Target, a corrinoid adenosyltransferase from Bacillota: MSKYLAYPFLYDDPSDLRCDFEIFTDEISSTIGLLRAFVDDQSLRSELSKINELVYHMNPSLRTFVSVTKDELKWIESRSIFYKTEIEERSNKFVIPEGCICASYAHIIRTKFKALVRLLHRYKEQGNEVNELLFDFANVLSGYFFILALKFNKDEGIKETEFISRNYK

Starting design, a 70-residue minibinder: MKDVDFTKMTDDEIDEFLDNLPEEALTDKAVIAKLLEVFADLQIYTKDPEKQKKWKKRVDELLRKYEAAQ

Here is the predicted structure of the unmutated complex.
């Protein structure tokens, strides 16, 4: 074990996904911080800071307990609902995930939350208990960043390219 | 409703606004979504436990109405 090890769980059994979850939630939080660095609107900057804090509170949940709350989940849901009304019909289509810089980062964050759902699923399938609120947070946050990506493009006057799958009809 | 600026109102004024709103307004998804934005922020950011309980009830009610509205 390296004498420079500052995070002792990095040497956990490779099959123990708790460290992977902790590193991945930290990566997601860092990516939200990167997105936030490009956002000029002070209200949205404060909102993203609050969301980032909540993601950082998710970090220790598999090793300790879930400290994020259903009320905080409802708050994220209410923000999504509000932005959905602003973007109108844009949210009714599958879109190619591109556009302005902020929309592109929002899409990256969206997909990372989907990967977080998959990681939680793998951890549960190993026979571990997972509080359903963690699944709910990851799923709701994926949806939130999808809606936010559409809002960023709308605010820039960018129209998304609708995607019509060849495979799913 | 679109011309109301909640950022210039106190939390007591916002509560009174909802109390005086005609019930038919609470069938419009856009109206409900705006009120959800306002009251969810009040609930999550307040340091006053009694106001937090009151606003939690309002958020829960608004979410139910949003799901029921067209």
């Amino acid at each position: 074990m390296s004498k420079y090890l500052a995070y002792p769980f990095l040497y956990d059994d490779p099959s123990d996904l708790r460290c992977d979850f902790e590193i991945f939630t930290d990566e997601i939080s860092s990516t939200i911080g990167l997105l936030r660095a490009f956002v000029d609107d002070q209200s949205l900057r404060s909102e993203l800071s609050k969301i980032n804090e909540l993601v950082y509170h998710m970090n220790p949940s598999l090793r300790t307990f879930v400290s994020v709350t259903k009320d905080e989940l409802k708050w994220i849901e209410s923000r999504s609902i509000f932005y959905k009304t602003e973007i109108e019909e844009r949210s009714n289509k599958f879109v190619i995930p591109e556009g302005c810089i902020c929309a592109s980062y929002a899409h990256i964050i969206r997909t990372k939350f989907k990967a977080l759902v998959r990681l939680l699923h793998r951890y549960k399938e190993q026979g571990n208990e997972v509080n359903e609120l963690l699944f709910d947070f990851a799923n709701v946050l994926s949806g939130y960043f999808f809606i936010l990506a559409l809002k960023f493009n709308k605010d820039e006057g960018i129209k998304e390219t609708e995607f019509i799958s060849r495979n799913y009809k | 409703m679109k011309d109301v600026d909640f950022t210039k109102m106190t939390d007591d004024e916002i509560d009174e606004f909802l109390d005086n709103l005609p019930e038919e307004a609470l069938t419009d998804k856009a109206v409900i979504a705006k009120l959800l934005e306002v009251f969810a922020d009040l609930q999550i950011y307040t340091k006053d436990p009694e106001k937090q309980k009151k606003w939690k009830k309002r958020v829960d009610e608004l979410l139910r109405k949003y799901e029921a509205a067209q």

The site is mainly one helical face of the target. Target W75, I81 and F82 offer nonpolar surface, bordered by the target's acidic D71, E72 and E77 and basic K74 and R79. The binder meets this face with its third and fourth helices. Below, target residues are labelled as such, and all others belong to the binder.

Every structure and outcome here comes from computation, with nothing measured. Each candidate is made from the best design so far, the incumbent, and compared with it. Changes carry forward only when a candidate replaces the incumbent.

### Candidate 1: L36H/I44G

With L36H/I44G, predicted affinity is much lower. In helix 3, L36 rests against target I81, and I44 against target E72 and W75. The variant cannot be placed reliably on the target. Histidine is more polar and glycine has no side chain, so lost nonpolar packing at either position could be responsible.

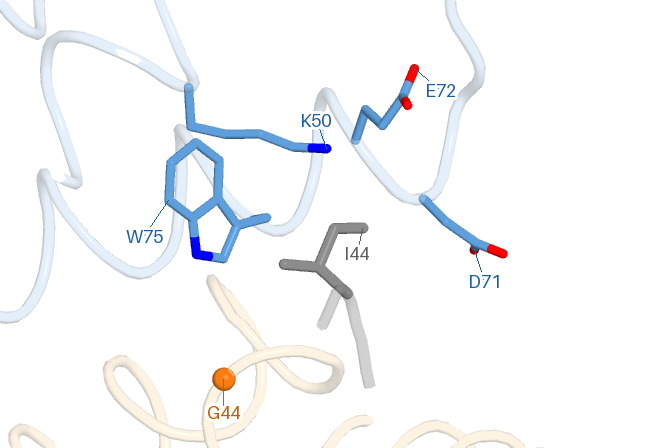
I44G overlaid on the incumbent's pose near target E72 and W75, with the old side chain gray, the new residue orange and target residues blue. The close-ups each come from a single predicted structure, whose polar contacts are dashed; a bond that most other predictions lack is treated as absent in the text.

### Candidate 2: L26P

L26P has a strongly negative predicted effect. L26, in helix 2, makes no consistent target contact, so contacts do not explain why the binder's placement becomes uncertain. Proline lacks the backbone hydrogen that helices use for bonding and may disturb the fold.

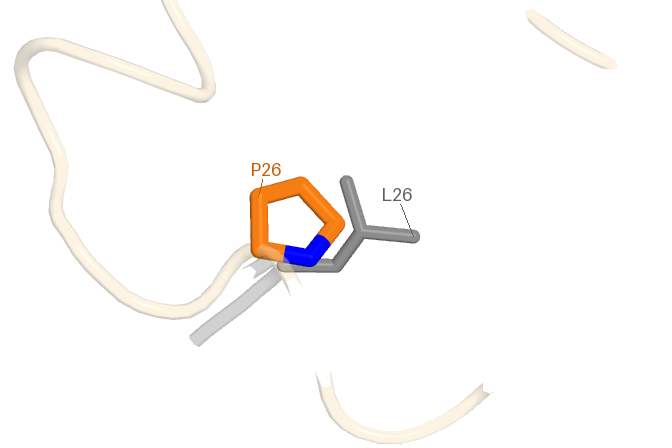
L26P, with no target residue close enough to draw.

### Candidate 3: D41N

D41N leaves predicted affinity about the same, and the incumbent stays. Both aspartate and asparagine hydrogen-bond from helix 3 to target W75, suggesting that the negative charge is dispensable in this background.

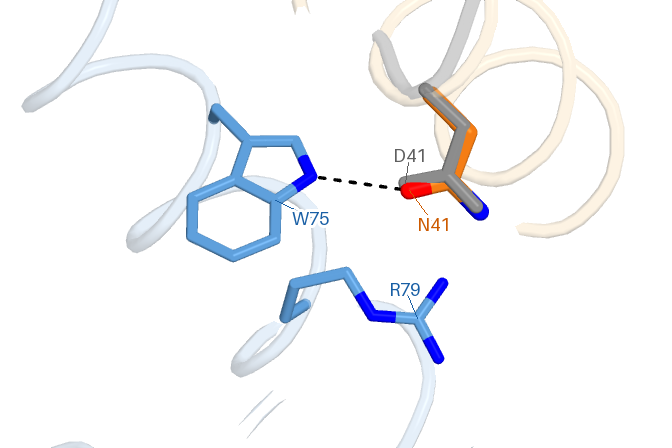
D41N beside target W75 and R79.

### Candidate 4: A40G/I44W

The modelled interface deteriorates sharply with A40G/I44W. Both original residues lie against target W75, and no dependable arrangement emerges without them. Glycine may loosen helix 3, or tryptophan may crowd the target's ring, but the pair cannot separate these effects.

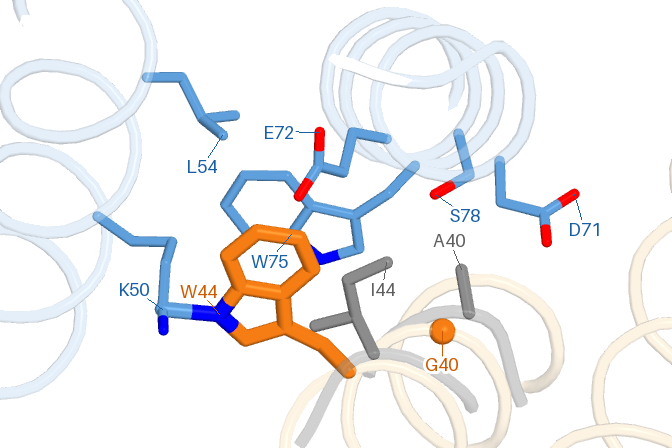
A40G/I44W with target D71, E72, W75 and S78.

### Candidate 5: L36M

L36M is predicted to diminish binding greatly. Leucine contacts target I81, whereas the methionine variant has no settled position. Both side chains are nonpolar, so leucine's branched shape probably matters as well as its hydrophobicity.

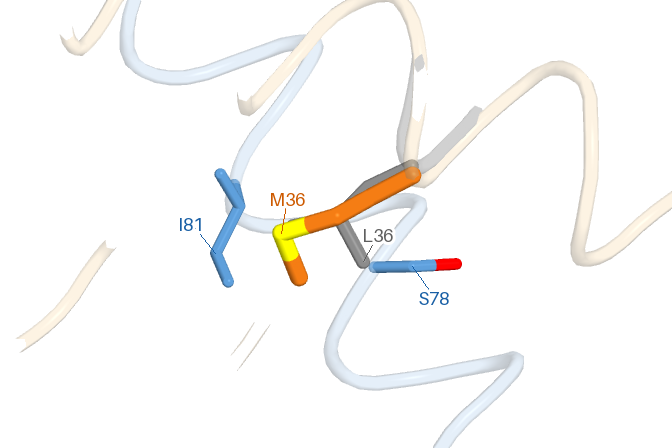
L36M overlaid on the incumbent's pose, near target S78 and I81.

### Candidate 6: Q43Y

Predicted affinity is far lower with Q43Y. The helix 3 glutamine lies against target D71 and hydrogen-bonds to it. The new contacts are uncertain, but a rigid tyrosine ring may be unable to put its hydroxyl where the amide was.

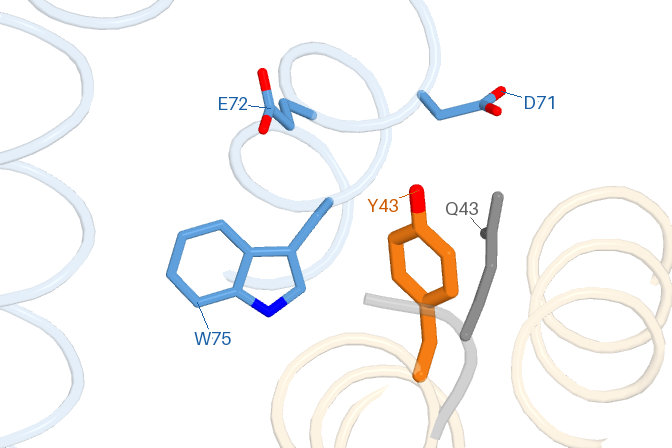
Q43Y beside target D71, E72 and W75.

### Candidate 7: A33M

For A33M, the predicted effect is strongly negative. A33, in helix 3, only grazes target I81, F82 and T85. A longer side chain could in principle fill a gap, but the complex becomes poorly defined, suggesting that there is little room.

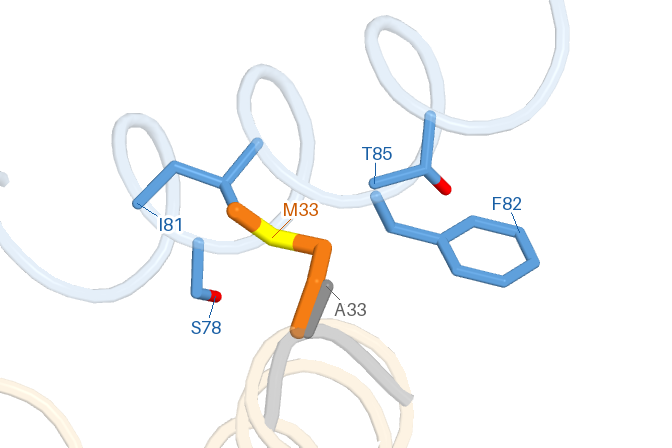
A33M overlaid on the incumbent's pose, near target I81, F82 and T85.

### Candidate 8: A40L/D41E

A40L/D41E makes the modelled interface deteriorate severely. A40 sits against target W75 and D41 hydrogen-bonds to it, but neither replacement can be located with confidence. Leucine may crowd the ring, while glutamate's extra carbon may misalign the bond.

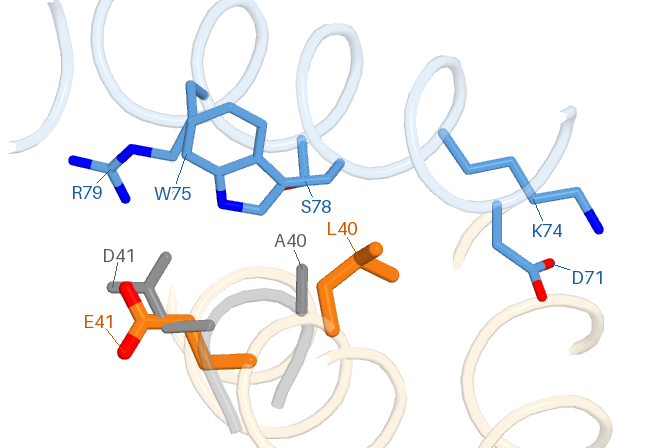
A40L/D41E with target K74, W75, S78 and R79.

### Candidate 9: K34A

K34A gives much lower predicted affinity. K34 leans from helix 3 onto target F82, and trimming it leaves the docking unresolved. Although lysine ends in a charge, its hydrocarbon stem can cover an aromatic ring, which alanine is probably too short to do.

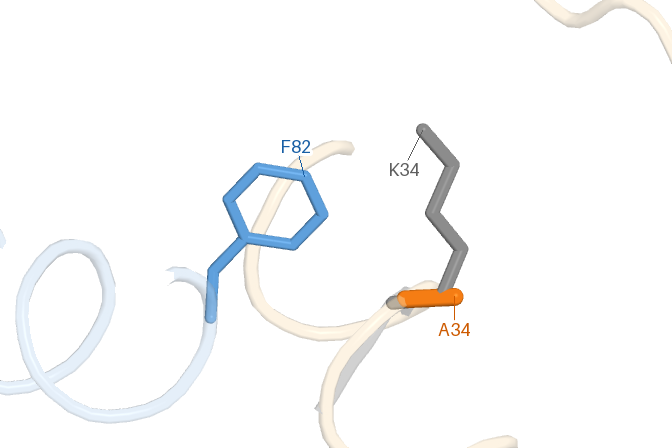
K34A beside target F82.

### Candidate 10: Q43Y/I44L

Together, Q43Y/I44L are predicted to diminish binding sharply. The original pair contacts target D71, E72 and W75, while the variant yields no trustworthy arrangement. Q43Y alone already causes a large predicted loss, so this says little about leucine at 44.

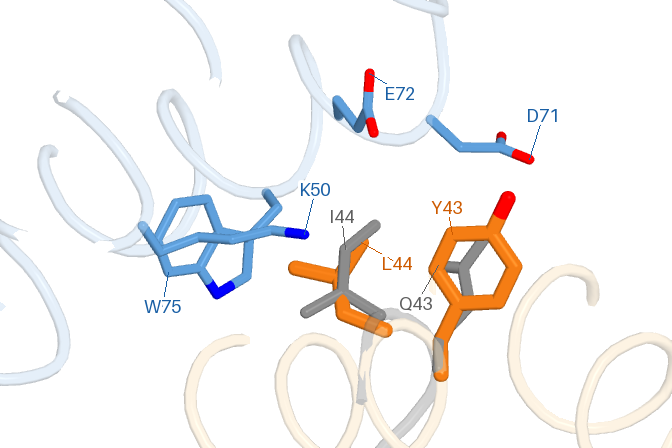
Q43Y/I44L overlaid on the incumbent's pose, near target D71, E72 and W75.

### Candidate 11: A33L/A40Q

The predicted effect of A33L/A40Q is large and negative. A33 skims the patch around target I81, and A40 touches target W75. Enlarging both leaves the placement unclear, consistent with helix 3 needing small residues to approach closely, though neither change is isolated.

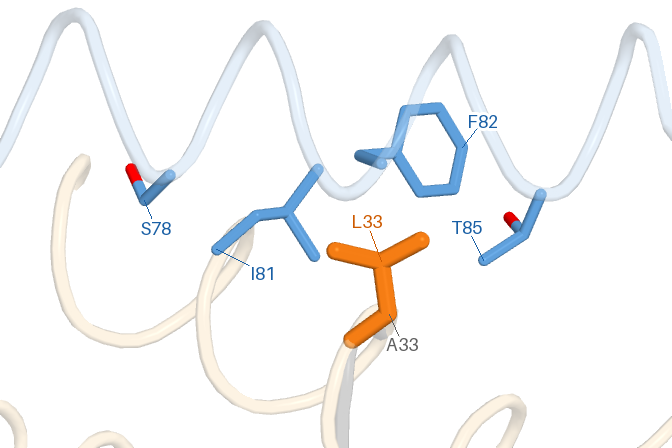
A33L overlaid on the incumbent's pose, near target I81, F82 and T85.

### Candidate 12: Y45D

With Y45D, predicted affinity is lower. Y45, in helix 3, only brushes target K50 and W75, so its contacts hardly explain the loss of a well-defined complex. An added charge near the target's acidic residues may be unfavorable.

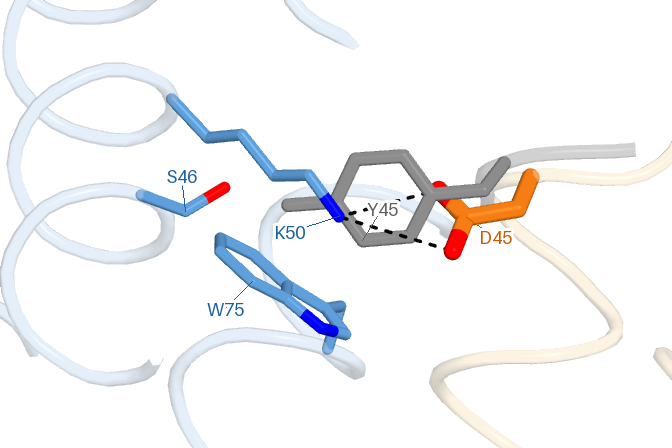
Y45D with target S46, K50 and W75.

### Candidate 13: E37M/D41G

Under E37M/D41G, the modelled interface deteriorates greatly. E37, in helix 3, forms a salt bridge with target R79 and lies against target R79 and F82, while D41 bonds to target W75. The variant has no reliable placement. Losing either polar interaction could contribute, as could glycine's flexibility.

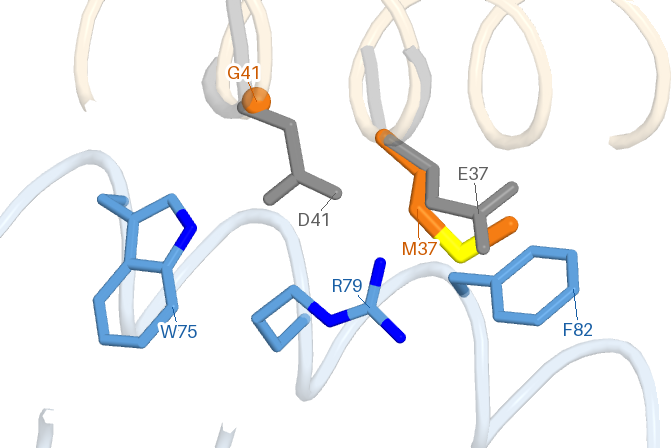
E37M/D41G overlaid on the incumbent's pose, near target W75, R79 and F82.

### Candidate 14: L36E/Y66F

Predicted affinity is far lower for L36E/Y66F. L36 and Y66, the latter in helix 4, both contact target I81, and the variant's contacts are uncertain. Phenylalanine keeps a ring, while glutamate brings charge to a nonpolar surface. That mismatch is a plausible cause, but it is not tested alone.

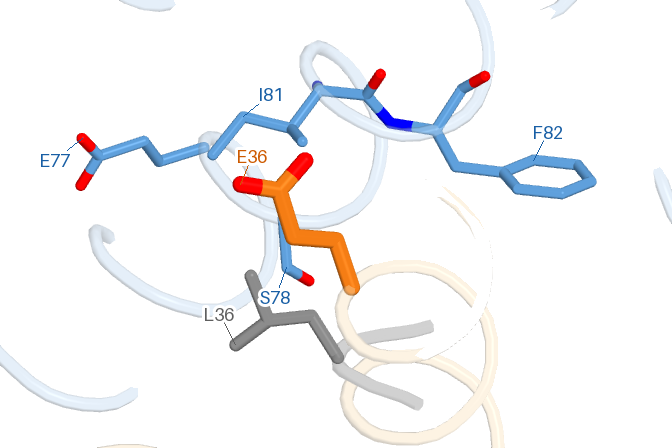
L36E overlaid on the incumbent's pose, near target E77, S78 and I81.

### Candidate 15: E37D/Q43S

E37D/Q43S is predicted to diminish binding. E37 reaches target R79 and Q43 reaches target D71, whereas the variant finds no convincing fit. Both replacements are polar but shorter, so they may fall short of those partners.

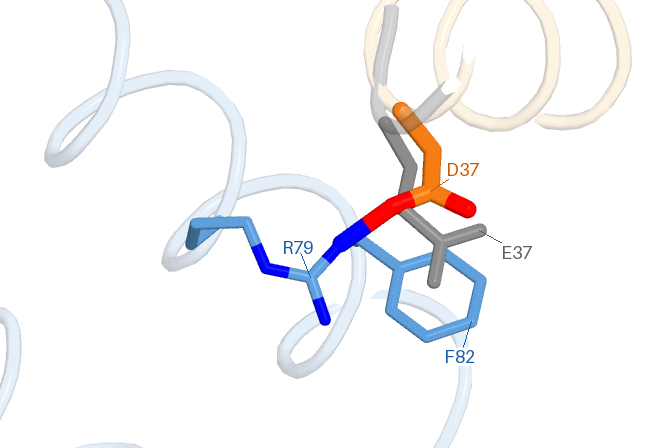
E37D beside target R79 and F82.

### Candidate 16: E37I/Y66W

With E37I/Y66W, the modelled interface improves greatly, and this candidate becomes the incumbent. I37 gives up the salt bridge but still lies against target R79 and F82. W66 keeps the contact with target I81 and extends to target T85, while V59 now meets target K74. Broader nonpolar packing may explain the gain, though neither change can be credited alone.

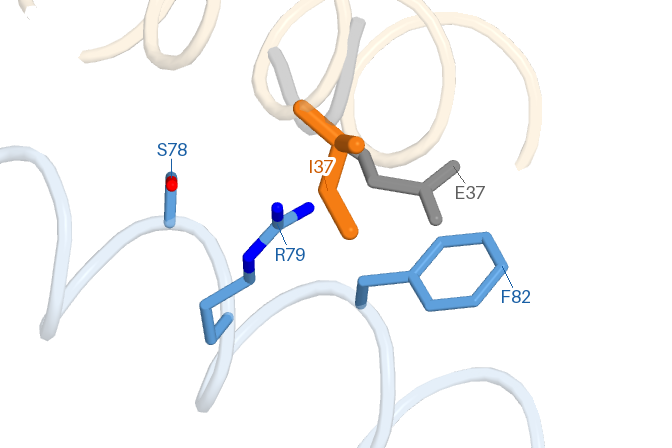
E37I with target S78, R79 and F82.

### Candidate 17: I37V

I37V is predicted to boost binding and is carried forward alongside W66. Valine keeps the contacts with target R79 and F82 and adds target S78. Being one carbon smaller, it may let helix 3 settle more snugly.

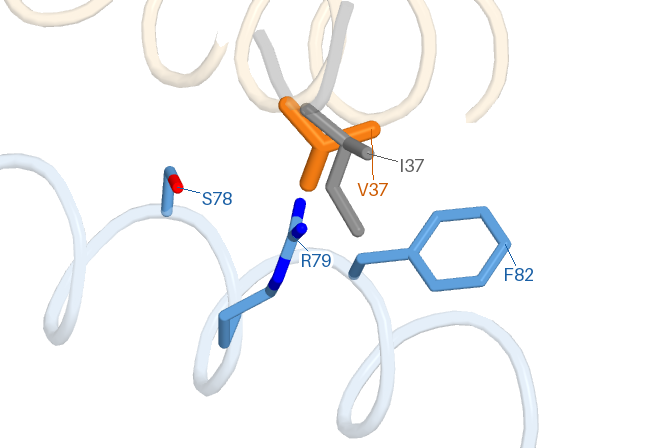
I37V with target S78, R79 and F82.

### Candidate 18: L63F

The predicted effect of L63F is about neutral, so the incumbent keeps leucine. In helix 4, phenylalanine retains the contacts with target K74 and E77 and adds target S78 and I81. Elsewhere, K34 regains contact with target F82, but L36 loses target S78. The ring seems to redistribute packing without a net benefit.

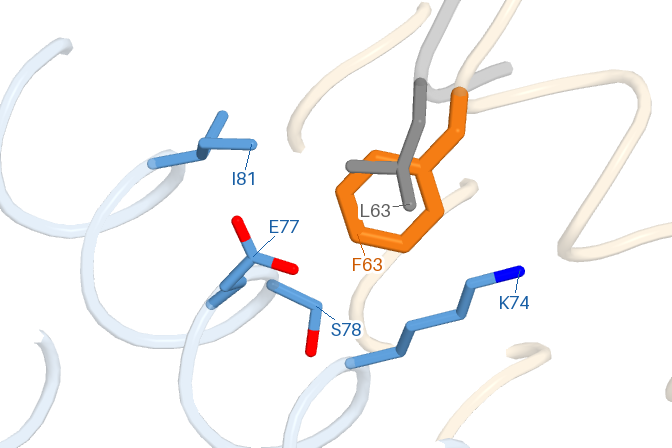
L63F with target K74, E77, S78 and I81.

### The final design

Candidate 17 ranks best in the series. It carries E37V/Y66W relative to the start and has much higher predicted affinity, with a confidently modelled interface.

Final sequence: MKDVDFTKMTDDEIDEFLDNLPEEALTDKAVIAKLLVVFADLQIYTKDPEKQKKWKKRVDELLRKWEAAQ

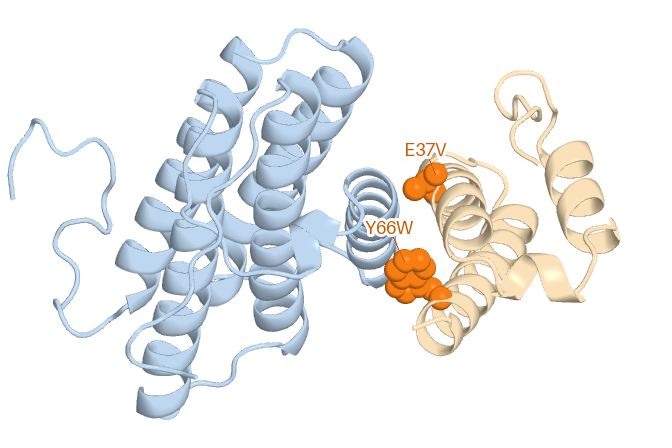
The final complex, with the target pale blue, the binder pale orange and the E37V/Y66W side chains as orange spheres.

The predictions favor closely fitted nonpolar residues over target S78, I81, F82 and T85: small A33, branched L36, compact V37 and aromatic W66. A40 and I44 cover target W75, which also takes a hydrogen bond from position 41. Asparagine serves there in the starting background, while the final D41 adds a salt bridge to target R79.

Around this core, the models pair target D71 with polar Q43 and basic K56. Target K74 meets acidic D60 and nonpolar V59 and L63. Of these, K56, V59 and D60 are never varied, so their roles rest on modelled contacts alone.

The predictions argue against proline in helix 2, bulk at 33, methionine at 36, tyrosine at 43, alanine at 34 and aspartate at 45. Paired changes also cast doubt on glycine in helix 3, polar residues at 36 and larger residues at 40.